# Reshaping a minibinder against CSL4

A lone tryptophan sits in a loop of the binding site on the target, plant CSL4, a component of the RNA exosome. Around it, strands and loops offer valines, prolines and exposed backbone to an 83-residue helical binder. All structures and outcomes here come from computation, not from laboratory measurement.

Target sequence: MAMEVAEEEEGKEVMVTPGEVLGKASNLIPGKGAYVAPHNNTVYASLSGRRTLIPPPSPDSPDQRPTVEVTGHKAHGAVPEPGSIVIARITKVMARMASADIMCVGPKSVREKFTGTIRQQDVRATEIDKVDMHLSFRPGDIVRALVLSLGDARAYYLSTAKNELGVVSADSIAGATMVPISWTEMQCPLTGQIEQRKVAKVGG

Starting binder: SSAEDMAEFRRLIQRIVRLMQRMVRRAEAGDTAGEAEDEAEFRRLVEQLVRIDKARAIRILRRVLAFMGSPLDDEMRFVDSLQ

Computed backbone of the complex, before any changes:
Amino acid sequence: MAMEVAEEEEGKEVMVTPGEVLGKASNLIPGKGAYVAPHNNTVYASLSGRRTLIPPPSPDSPDQRPTVEVTGHKAHGAVPEPGSIVIARITKVMARMASADIMCVGPKSVREKFTGTIRQQDVRATEIDKVDMHLSFRPGDIVRALVLSLGDARAYYLSTAKNELGVVSADSIAGATMVPISWTEMQCPLTGQIEQRKVAKVGG
Amino acid sequence: SSAEDMAEFRRLIQRIVRLMQRMVRRAEAGDTAGEAEDEAEFRRLVEQLVRIDKARAIRILRRVLAFMGSPLDDEMRFVDSLQ
Repeated sequence: MAMEVAEEEEGKEVMVTPGEVLGKASNLIPGKGAYVAPHNNTVYASLSGRRTLIPPPSPDSPDQRPTVEVTGHKAHGAVPEPGSIVIARITKVMARMASADIMCVGPKSVREKFTGTIRQQDVRATEIDKVDMHLSFRPGDIVRALVLSLGDARAYYLSTAKNELGVVSADSIAGATMVPISWTEMQCPLTGQIEQRKVAKVGG
Repeated sequence: SSAEDMAEFRRLIQRIVRLMQRMVRRAEAGDTAGEAEDEAEFRRLVEQLVRIDKARAIRILRRVLAFMGSPLDDEMRFVDSLQ
């Protein structure tokens, strides 16, 4: 039975966005730009772009499933992985955790939003039971963090438990960018007021 | 005006903090290229800050320099000399 290759319009391939279903892992090997959610055995797109299928490398391969890939218009952004250093913006601060949007992985910007969570135990290396999340981060703060794990569905656990990690930019209540004055304090250059943060030491 | 002065002060503070961070990174890497240029730029920025608000500039710079530590000891001594 020959597979019919119908007349297809060139350049009209399926375009997908992150989180879109690509198929079942029973039928597809996830390649670049795709991942499998283990709880439902479903392959999802992790990037925006063109969905393509790559046939098995030979007819003798023990696995005859095609590989699905998502390739963009050469505008693929970085993707966070465990061990990555990221730049993220704090979006919400709660008693035991803070939420953040990941903006960069190393020197490269992300094209898609990835979410991170900084848990109370991951804020600093010592005296973790004394951490006050509201004195470590505020919404809008820019932080440098280490990705600990992938978490669920683009949610990542992040750590600031190193001296070079933590708040790298924060605005004061008065709206001015603050300067770092200690490991736990930043100062508004306009009002002189000091606000507590988990400060990253750049160059340290 | 006072608002324009404070806006310039904010820009200069951001610039000098970034310069201090670069100076620390270079010192920790043993990189002496550009030290004279960095020092000249540091002094220029301090002078501009002092012209706007001397007391505030010195107070902020001393705190930041103390945090940055010993790679910037000469810069701390310079700021101390302006009092």

Below, residues numbered up to 83 are the binder's, and higher numbers are the target's. Each trial is compared with the reference, the best design so far, and its mutations are carried forward only where stated.

## Trial 1: Ile13Lys, Ile60Val, Arg63Glu

Problem: What do Ile13Lys in helix 1 and Ile60Val and Arg63Glu in helix 3 do together?

Solution: Predicted binding is far weaker. Both isoleucines originally rest on target Pro189, while Arg63 touches Ile181 and hydrogen-bonds to Gln187. The variant cannot be placed reliably, and no single mutation can be blamed.

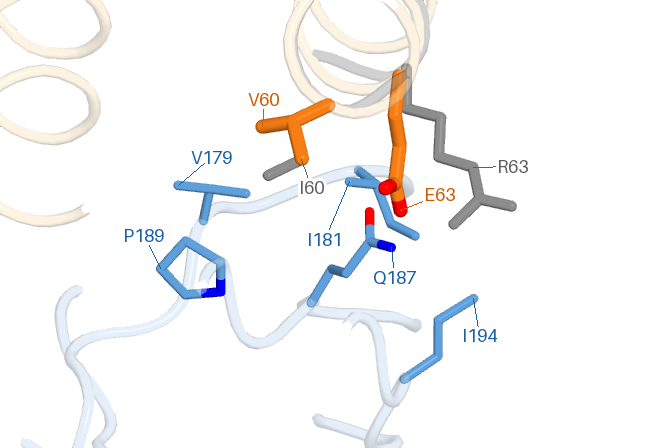
Arg63Glu and Ile60Val, overlaid on the reference pose near Gln187 and Pro189, with old side chains gray, new ones orange and target residues blue. Only one of the repeated predictions is pictured each time, with dashes for its possible hydrogen bonds; only those that persist from model to model count as bonds in the text.

## Trial 2: Arg56Leu

Problem: How does Arg56Leu in helix 3 fare?

Solution: It underperforms badly in silico. Arg56 hydrogen-bonds to the backbone of target Pro189 and Leu190. Leucine's side chain cannot, which may explain why no dependable binding mode emerges.

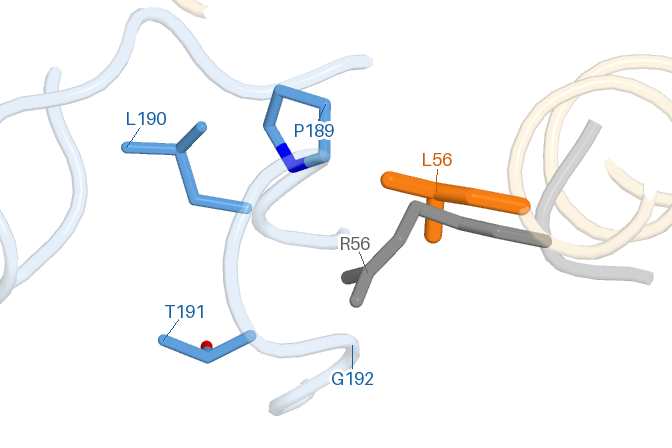
Arg56Leu beside target Pro189 and Leu190.

## Trial 3: Arg63Lys

Problem: What follows when Arg63Lys exchanges one positive side chain for another?

Solution: Predicted binding is essentially unchanged. Lysine keeps the contact with target Ile181 but loses the hydrogen bond to Gln187, suggesting that this bond is dispensable. Arg63 stays.

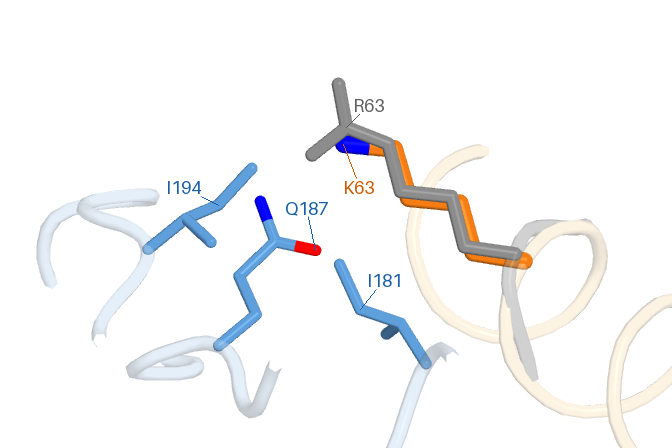
Arg63Lys beside target Ile181 and Gln187.

## Trial 4: Glu28Gln, Val64Asn, Phe67Tyr

Problem: What comes of combining Glu28Gln in helix 1 with Val64Asn and Phe67Tyr in helix 3?

Solution: The predicted effect is strongly negative. In the reference, Glu28 grazes target Gly203 and Gly204, Val64 meets Val179, and Phe67 nestles among Pro180, Ile181, Ser182, Trp183, Val199 and Lys201. The variant's position is uncertain, and the mutations' effects cannot be separated.

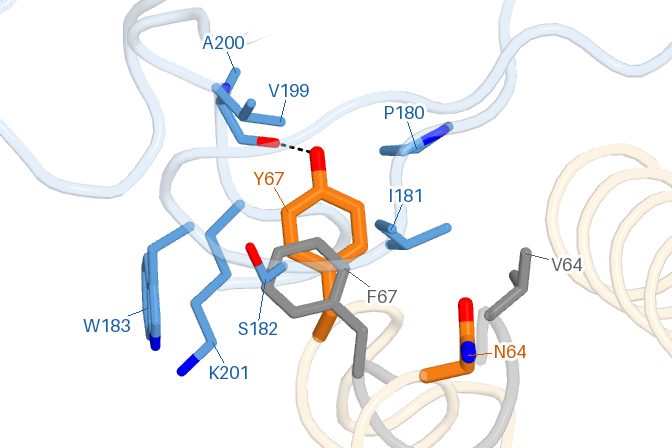
Phe67Tyr and Val64Asn near target Pro180, Ile181 and Trp183.

## Trial 5: Val64Gln

Problem: What does Val64Gln do alone?

Solution: The variant is predicted to bind much more weakly. Valine's nonpolar contact with target Val179 gives way to an unresolved interface. A longer, polar amide probably suits that greasy surface poorly.

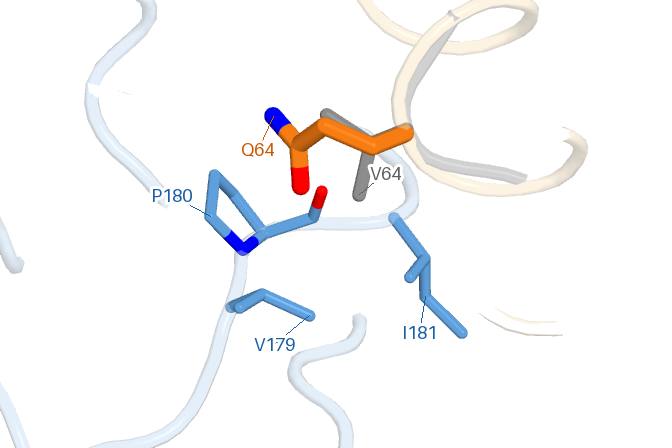
Val64Gln overlaid on the reference pose near target Val179.

## Trial 6: Ile60Leu

Problem: Does moving a side-chain branch with Ile60Leu matter?

Solution: The variant outperforms the reference in silico and replaces it. Isoleucine touches only target Pro189, whereas leucine also reaches Val179 and Gln187. Branching farther from the backbone seems to fit the same volume more snugly.

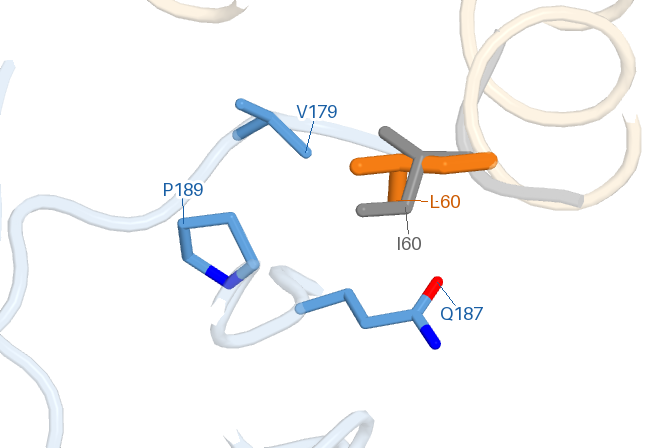
Ile60Leu against target Val179, Gln187 and Pro189.

## Trial 7: Phe67Met

Problem: What happens when Phe67Met trades a ring for a flexible chain?

Solution: Predicted binding is much weaker. The ring contacts target Pro180 through Trp183, Val199 and Val202; methionine yields no trustworthy complex. A broad, flat surface may be needed here.

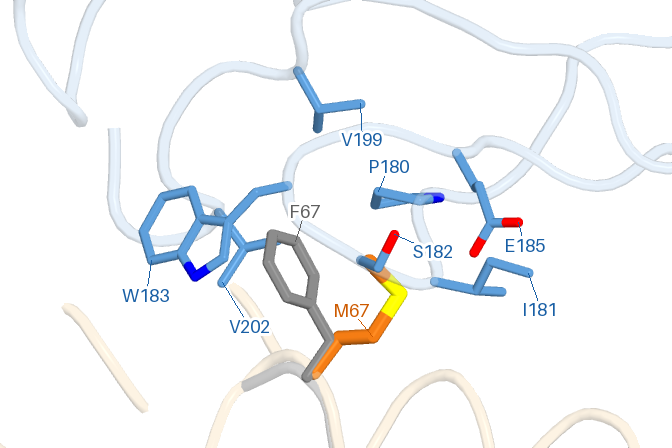
Phe67Met overlaid on the reference pose near target Trp183 and Val199.

## Trial 8: Leu60Phe

Problem: How does the aromatic substitution Leu60Phe perform?

Solution: It is predicted to be very harmful. Leucine fits against target Val179, Gln187 and Pro189, but with phenylalanine the binder finds no clear placement. The rigid ring may be too bulky.

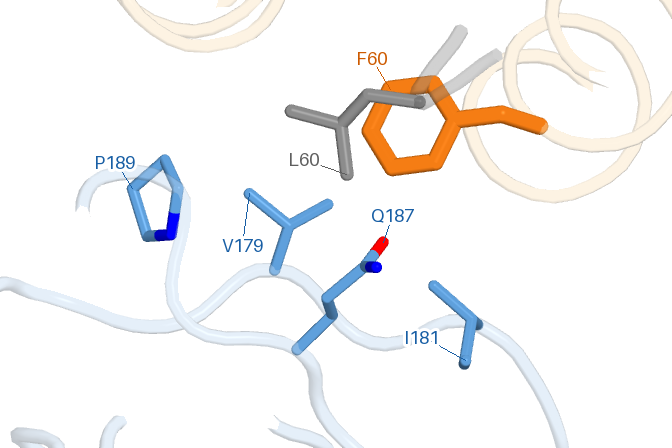
Leu60Phe near target Val179, Gln187 and Pro189.

## Trial 9: Phe67Tyr

Problem: What does adding a hydroxyl through Phe67Tyr do by itself?

Solution: The variant underperforms by a wide margin in silico. Tyrosine retains target Pro180, Ile181 and Ser182 but loses Trp183, Val199 and Val202. Its polar tip plausibly keeps the ring from settling into this largely nonpolar pocket.

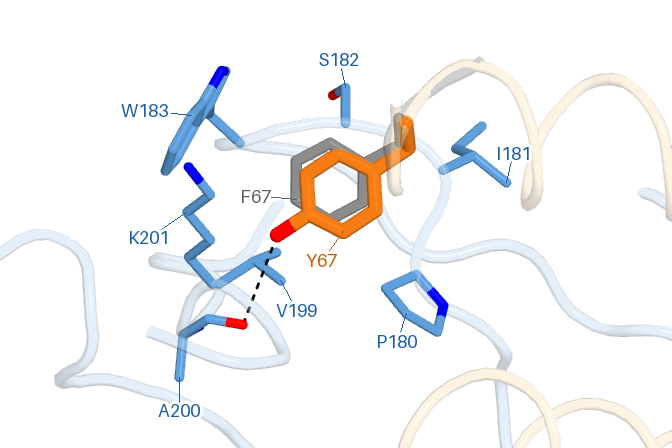
Phe67Tyr beside target Pro180, Trp183 and Val199.

## Trial 10: Gln14Glu, Glu28Asp, Val64Leu

Problem: How do Gln14Glu and Glu28Asp in helix 1 combine with Val64Leu?

Solution: Their predicted effect is sharply negative. In the reference, Gln14 hydrogen-bonds to the target's Thr177 backbone, Glu28 forms a salt bridge with Lys201, and Val64 touches Val179. No credible arrangement remains to show which mutation is responsible.

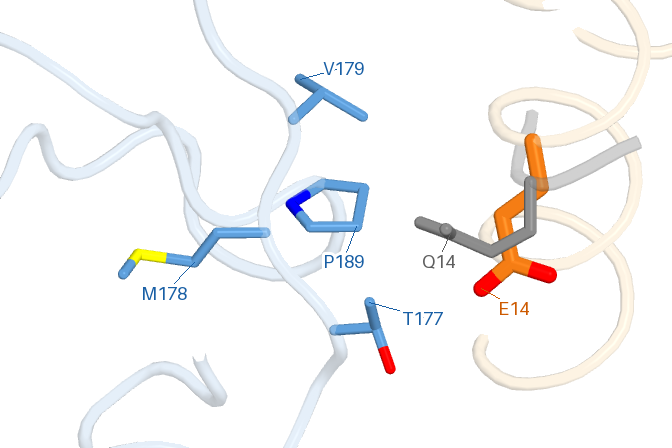
Gln14Glu near target Thr177 and Val179.

## Trial 11: Phe67Leu

Problem: What results from Phe67Leu, which keeps the position hydrophobic?

Solution: This design is predicted to bind far more weakly. Phenylalanine spans the pocket from target Pro180 to Val199, while leucine leaves the docking undefined. Hydrophobicity alone appears insufficient.

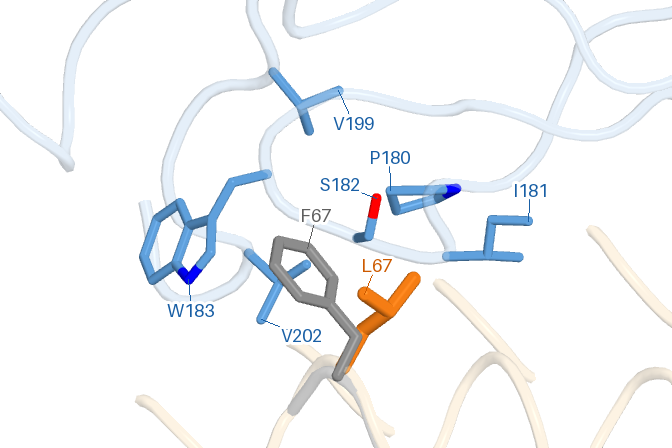
Phe67Leu overlaid on the reference pose near target Pro180 and Trp183.

## Trial 12: Arg10Glu

Problem: What does reversing a charge in helix 1 with Arg10Glu do?

Solution: Predicted binding is stronger, and Glu10 joins the reference. Arginine lies against target Ala176 and Leu190; glutamate keeps Ala176 and accepts a hydrogen bond from the Thr177 backbone. The gain need not come from that bond, since shedding a long, positive side chain could itself help.

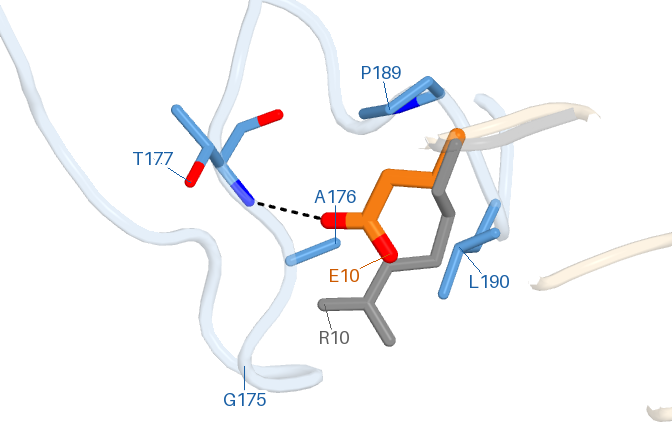
Arg10Glu beside target Ala176, Thr177 and Leu190.

## Trial 13: Gln14Met, Arg63Phe, Phe67Ile

Problem: What is the joint effect of Gln14Met, Arg63Phe and Phe67Ile?

Solution: The set is predicted to be highly harmful. It removes the side chains that hydrogen-bond to target Thr177 and Gln187, along with the ring beside Trp183. The complex cannot be modelled with confidence, and any of these losses could contribute.

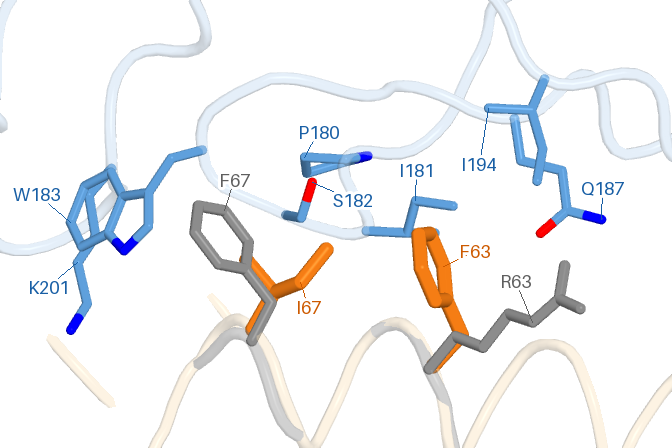
Phe67Ile and Arg63Phe overlaid on the reference pose near target Trp183 and Gln187.

## Trial 14: Leu60Phe

Problem: How does Leu60Phe behave with Glu10 present?

Solution: It again underperforms severely in silico. Phenylalanine touches the same target residues as leucine, but Glu10 trades its Thr177 bond for contacts with Pro189 and Leu190. Gln14 also loses its packing against Thr177, as does Arg63 against Gln187. The larger ring may shift the surrounding interface.

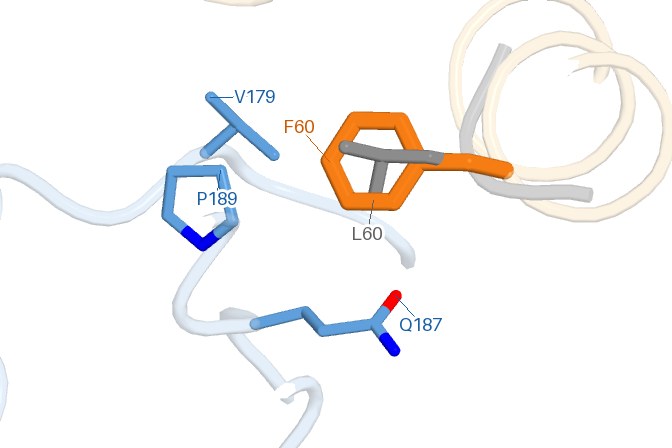
Leu60Phe against target Val179, Gln187 and Pro189.

## Trial 15: Gln48Arg, Arg59Pro, Met68Tyr

Problem: What happens with Gln48Arg in helix 2 plus Arg59Pro and Met68Tyr in helix 3?

Solution: The variant is predicted to bind more tightly, and all three mutations enter the reference. Tyr68 leans on target Lys201, which methionine only brushes, while Arg56 loses its bond to the Pro189 backbone. Positions 48 and 59 make no lasting target contact before or after. Tyrosine is a plausible contributor, but no variant isolates it.

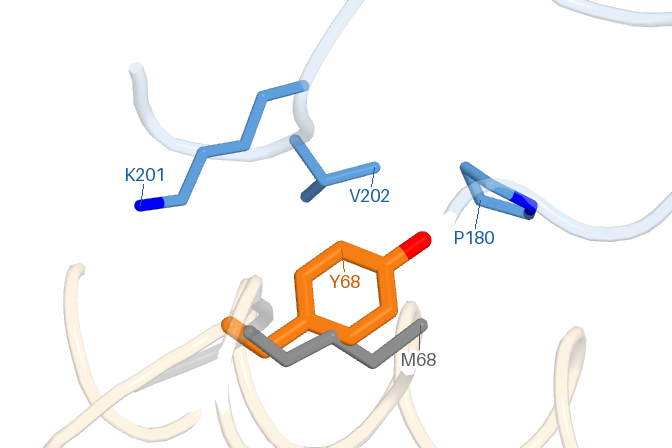
Met68Tyr beside target Lys201 and Val202.

## Trial 16: Glu10Gln

Problem: What does removing a charge with Glu10Gln change?

Solution: The mutation is predicted to be harmless, with no clear gain, so Glu10 stays. Glutamine loses the bond to target Thr177 and only skims Ala176, Pro189 and Leu190, while Ile13 gains contact with Val179. Neither the charge nor the bond seems essential.

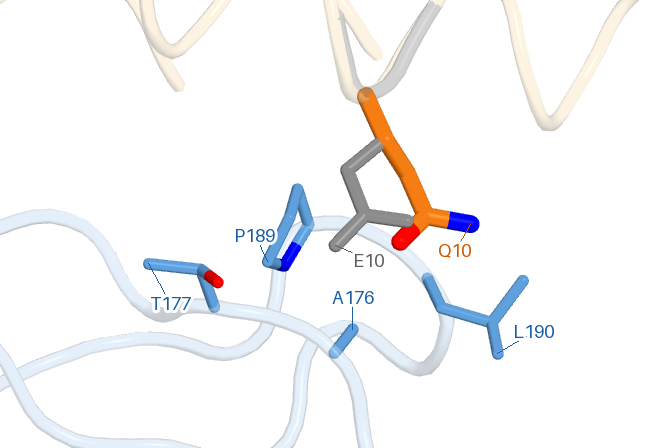
Glu10Gln near target Ala176 and Thr177.

## Trial 17: Phe67Gly

Problem: How does the design respond to Phe67Gly?

Solution: Predicted binding is drastically weaker. Phe67 fills the target's Trp183 pocket and hydrogen-bonds through its backbone to Lys201; with glycine, no convincing complex forms in the model. Glycine presumably empties the pocket and may loosen the helix.

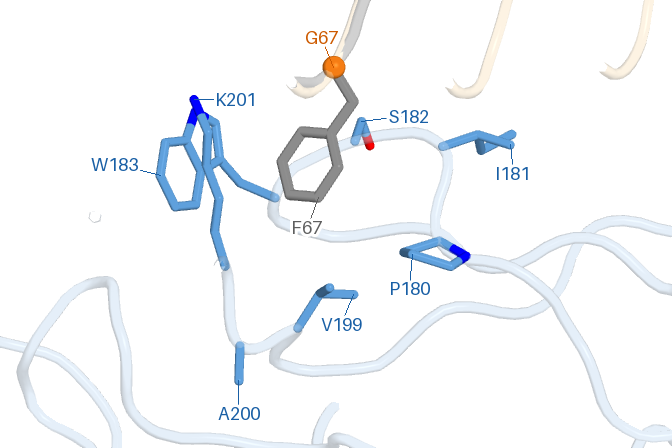
Phe67Gly overlaid on the reference pose near target Trp183 and Lys201.

## Trial 18: Val64Phe

Problem: What does enlarging a nonpolar side chain with Val64Phe do?

Solution: The predicted effect is negative. Phenylalanine keeps target Val179 and adds Pro180, while Glu10 gains Leu190 and Tyr68 gains packing and a hydrogen bond at Val202. These added contacts do not explain the decline, though crowding might.

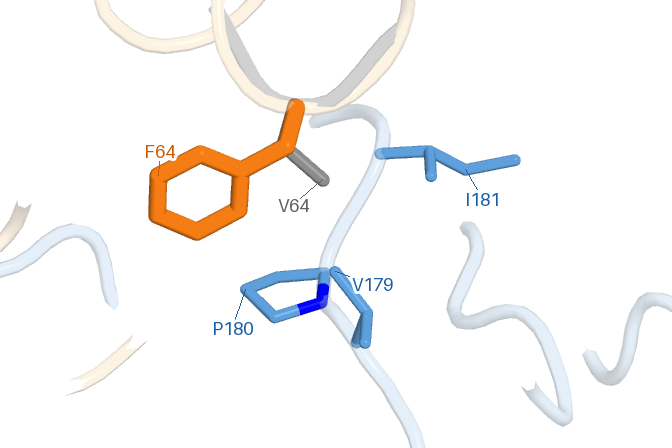
Val64Phe beside target Val179 and Pro180.

## The best design

The trial 15 variant is best overall and far outperforms the start in silico. It carries Arg10Glu, Gln48Arg, Arg59Pro, Ile60Leu and Met68Tyr.

Final binder: SSAEDMAEFERLIQRIVRLMQRMVRRAEAGDTAGEAEDEAEFRRLVERLVRIDKARAIPLLRRVLAFYGSPLDDEMRFVDSLQ

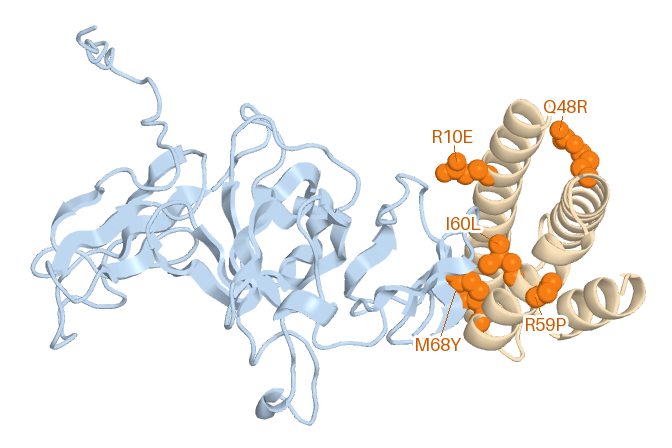
The final complex, with the target pale blue, the binder pale orange and side chains that differ from the start as orange spheres.

## What this target wants

The predictions favor a closely fitted nonpolar face on binder helix 3: phenylalanine at 67 in the target's Trp183 pocket, leucine at 60 against Val179, Gln187 and Pro189, and compact valine at 64 on Val179. Position 63 accepts arginine or lysine beside Ile181, and tyrosine at 68 may help beside Lys201. Arginine is favored over leucine at 56, although its starting bonds do not all persist.

On helix 1, the predictions prefer glutamate or glutamine to arginine at 10. Ile13 on target Pro189 and Gln14 on Thr177 are retained, though neither is tested alone.

The changes to avoid, by these predictions, are removing the ring or adding a hydroxyl at 67, placing phenylalanine at 60 or 64, and putting a polar amide at 64.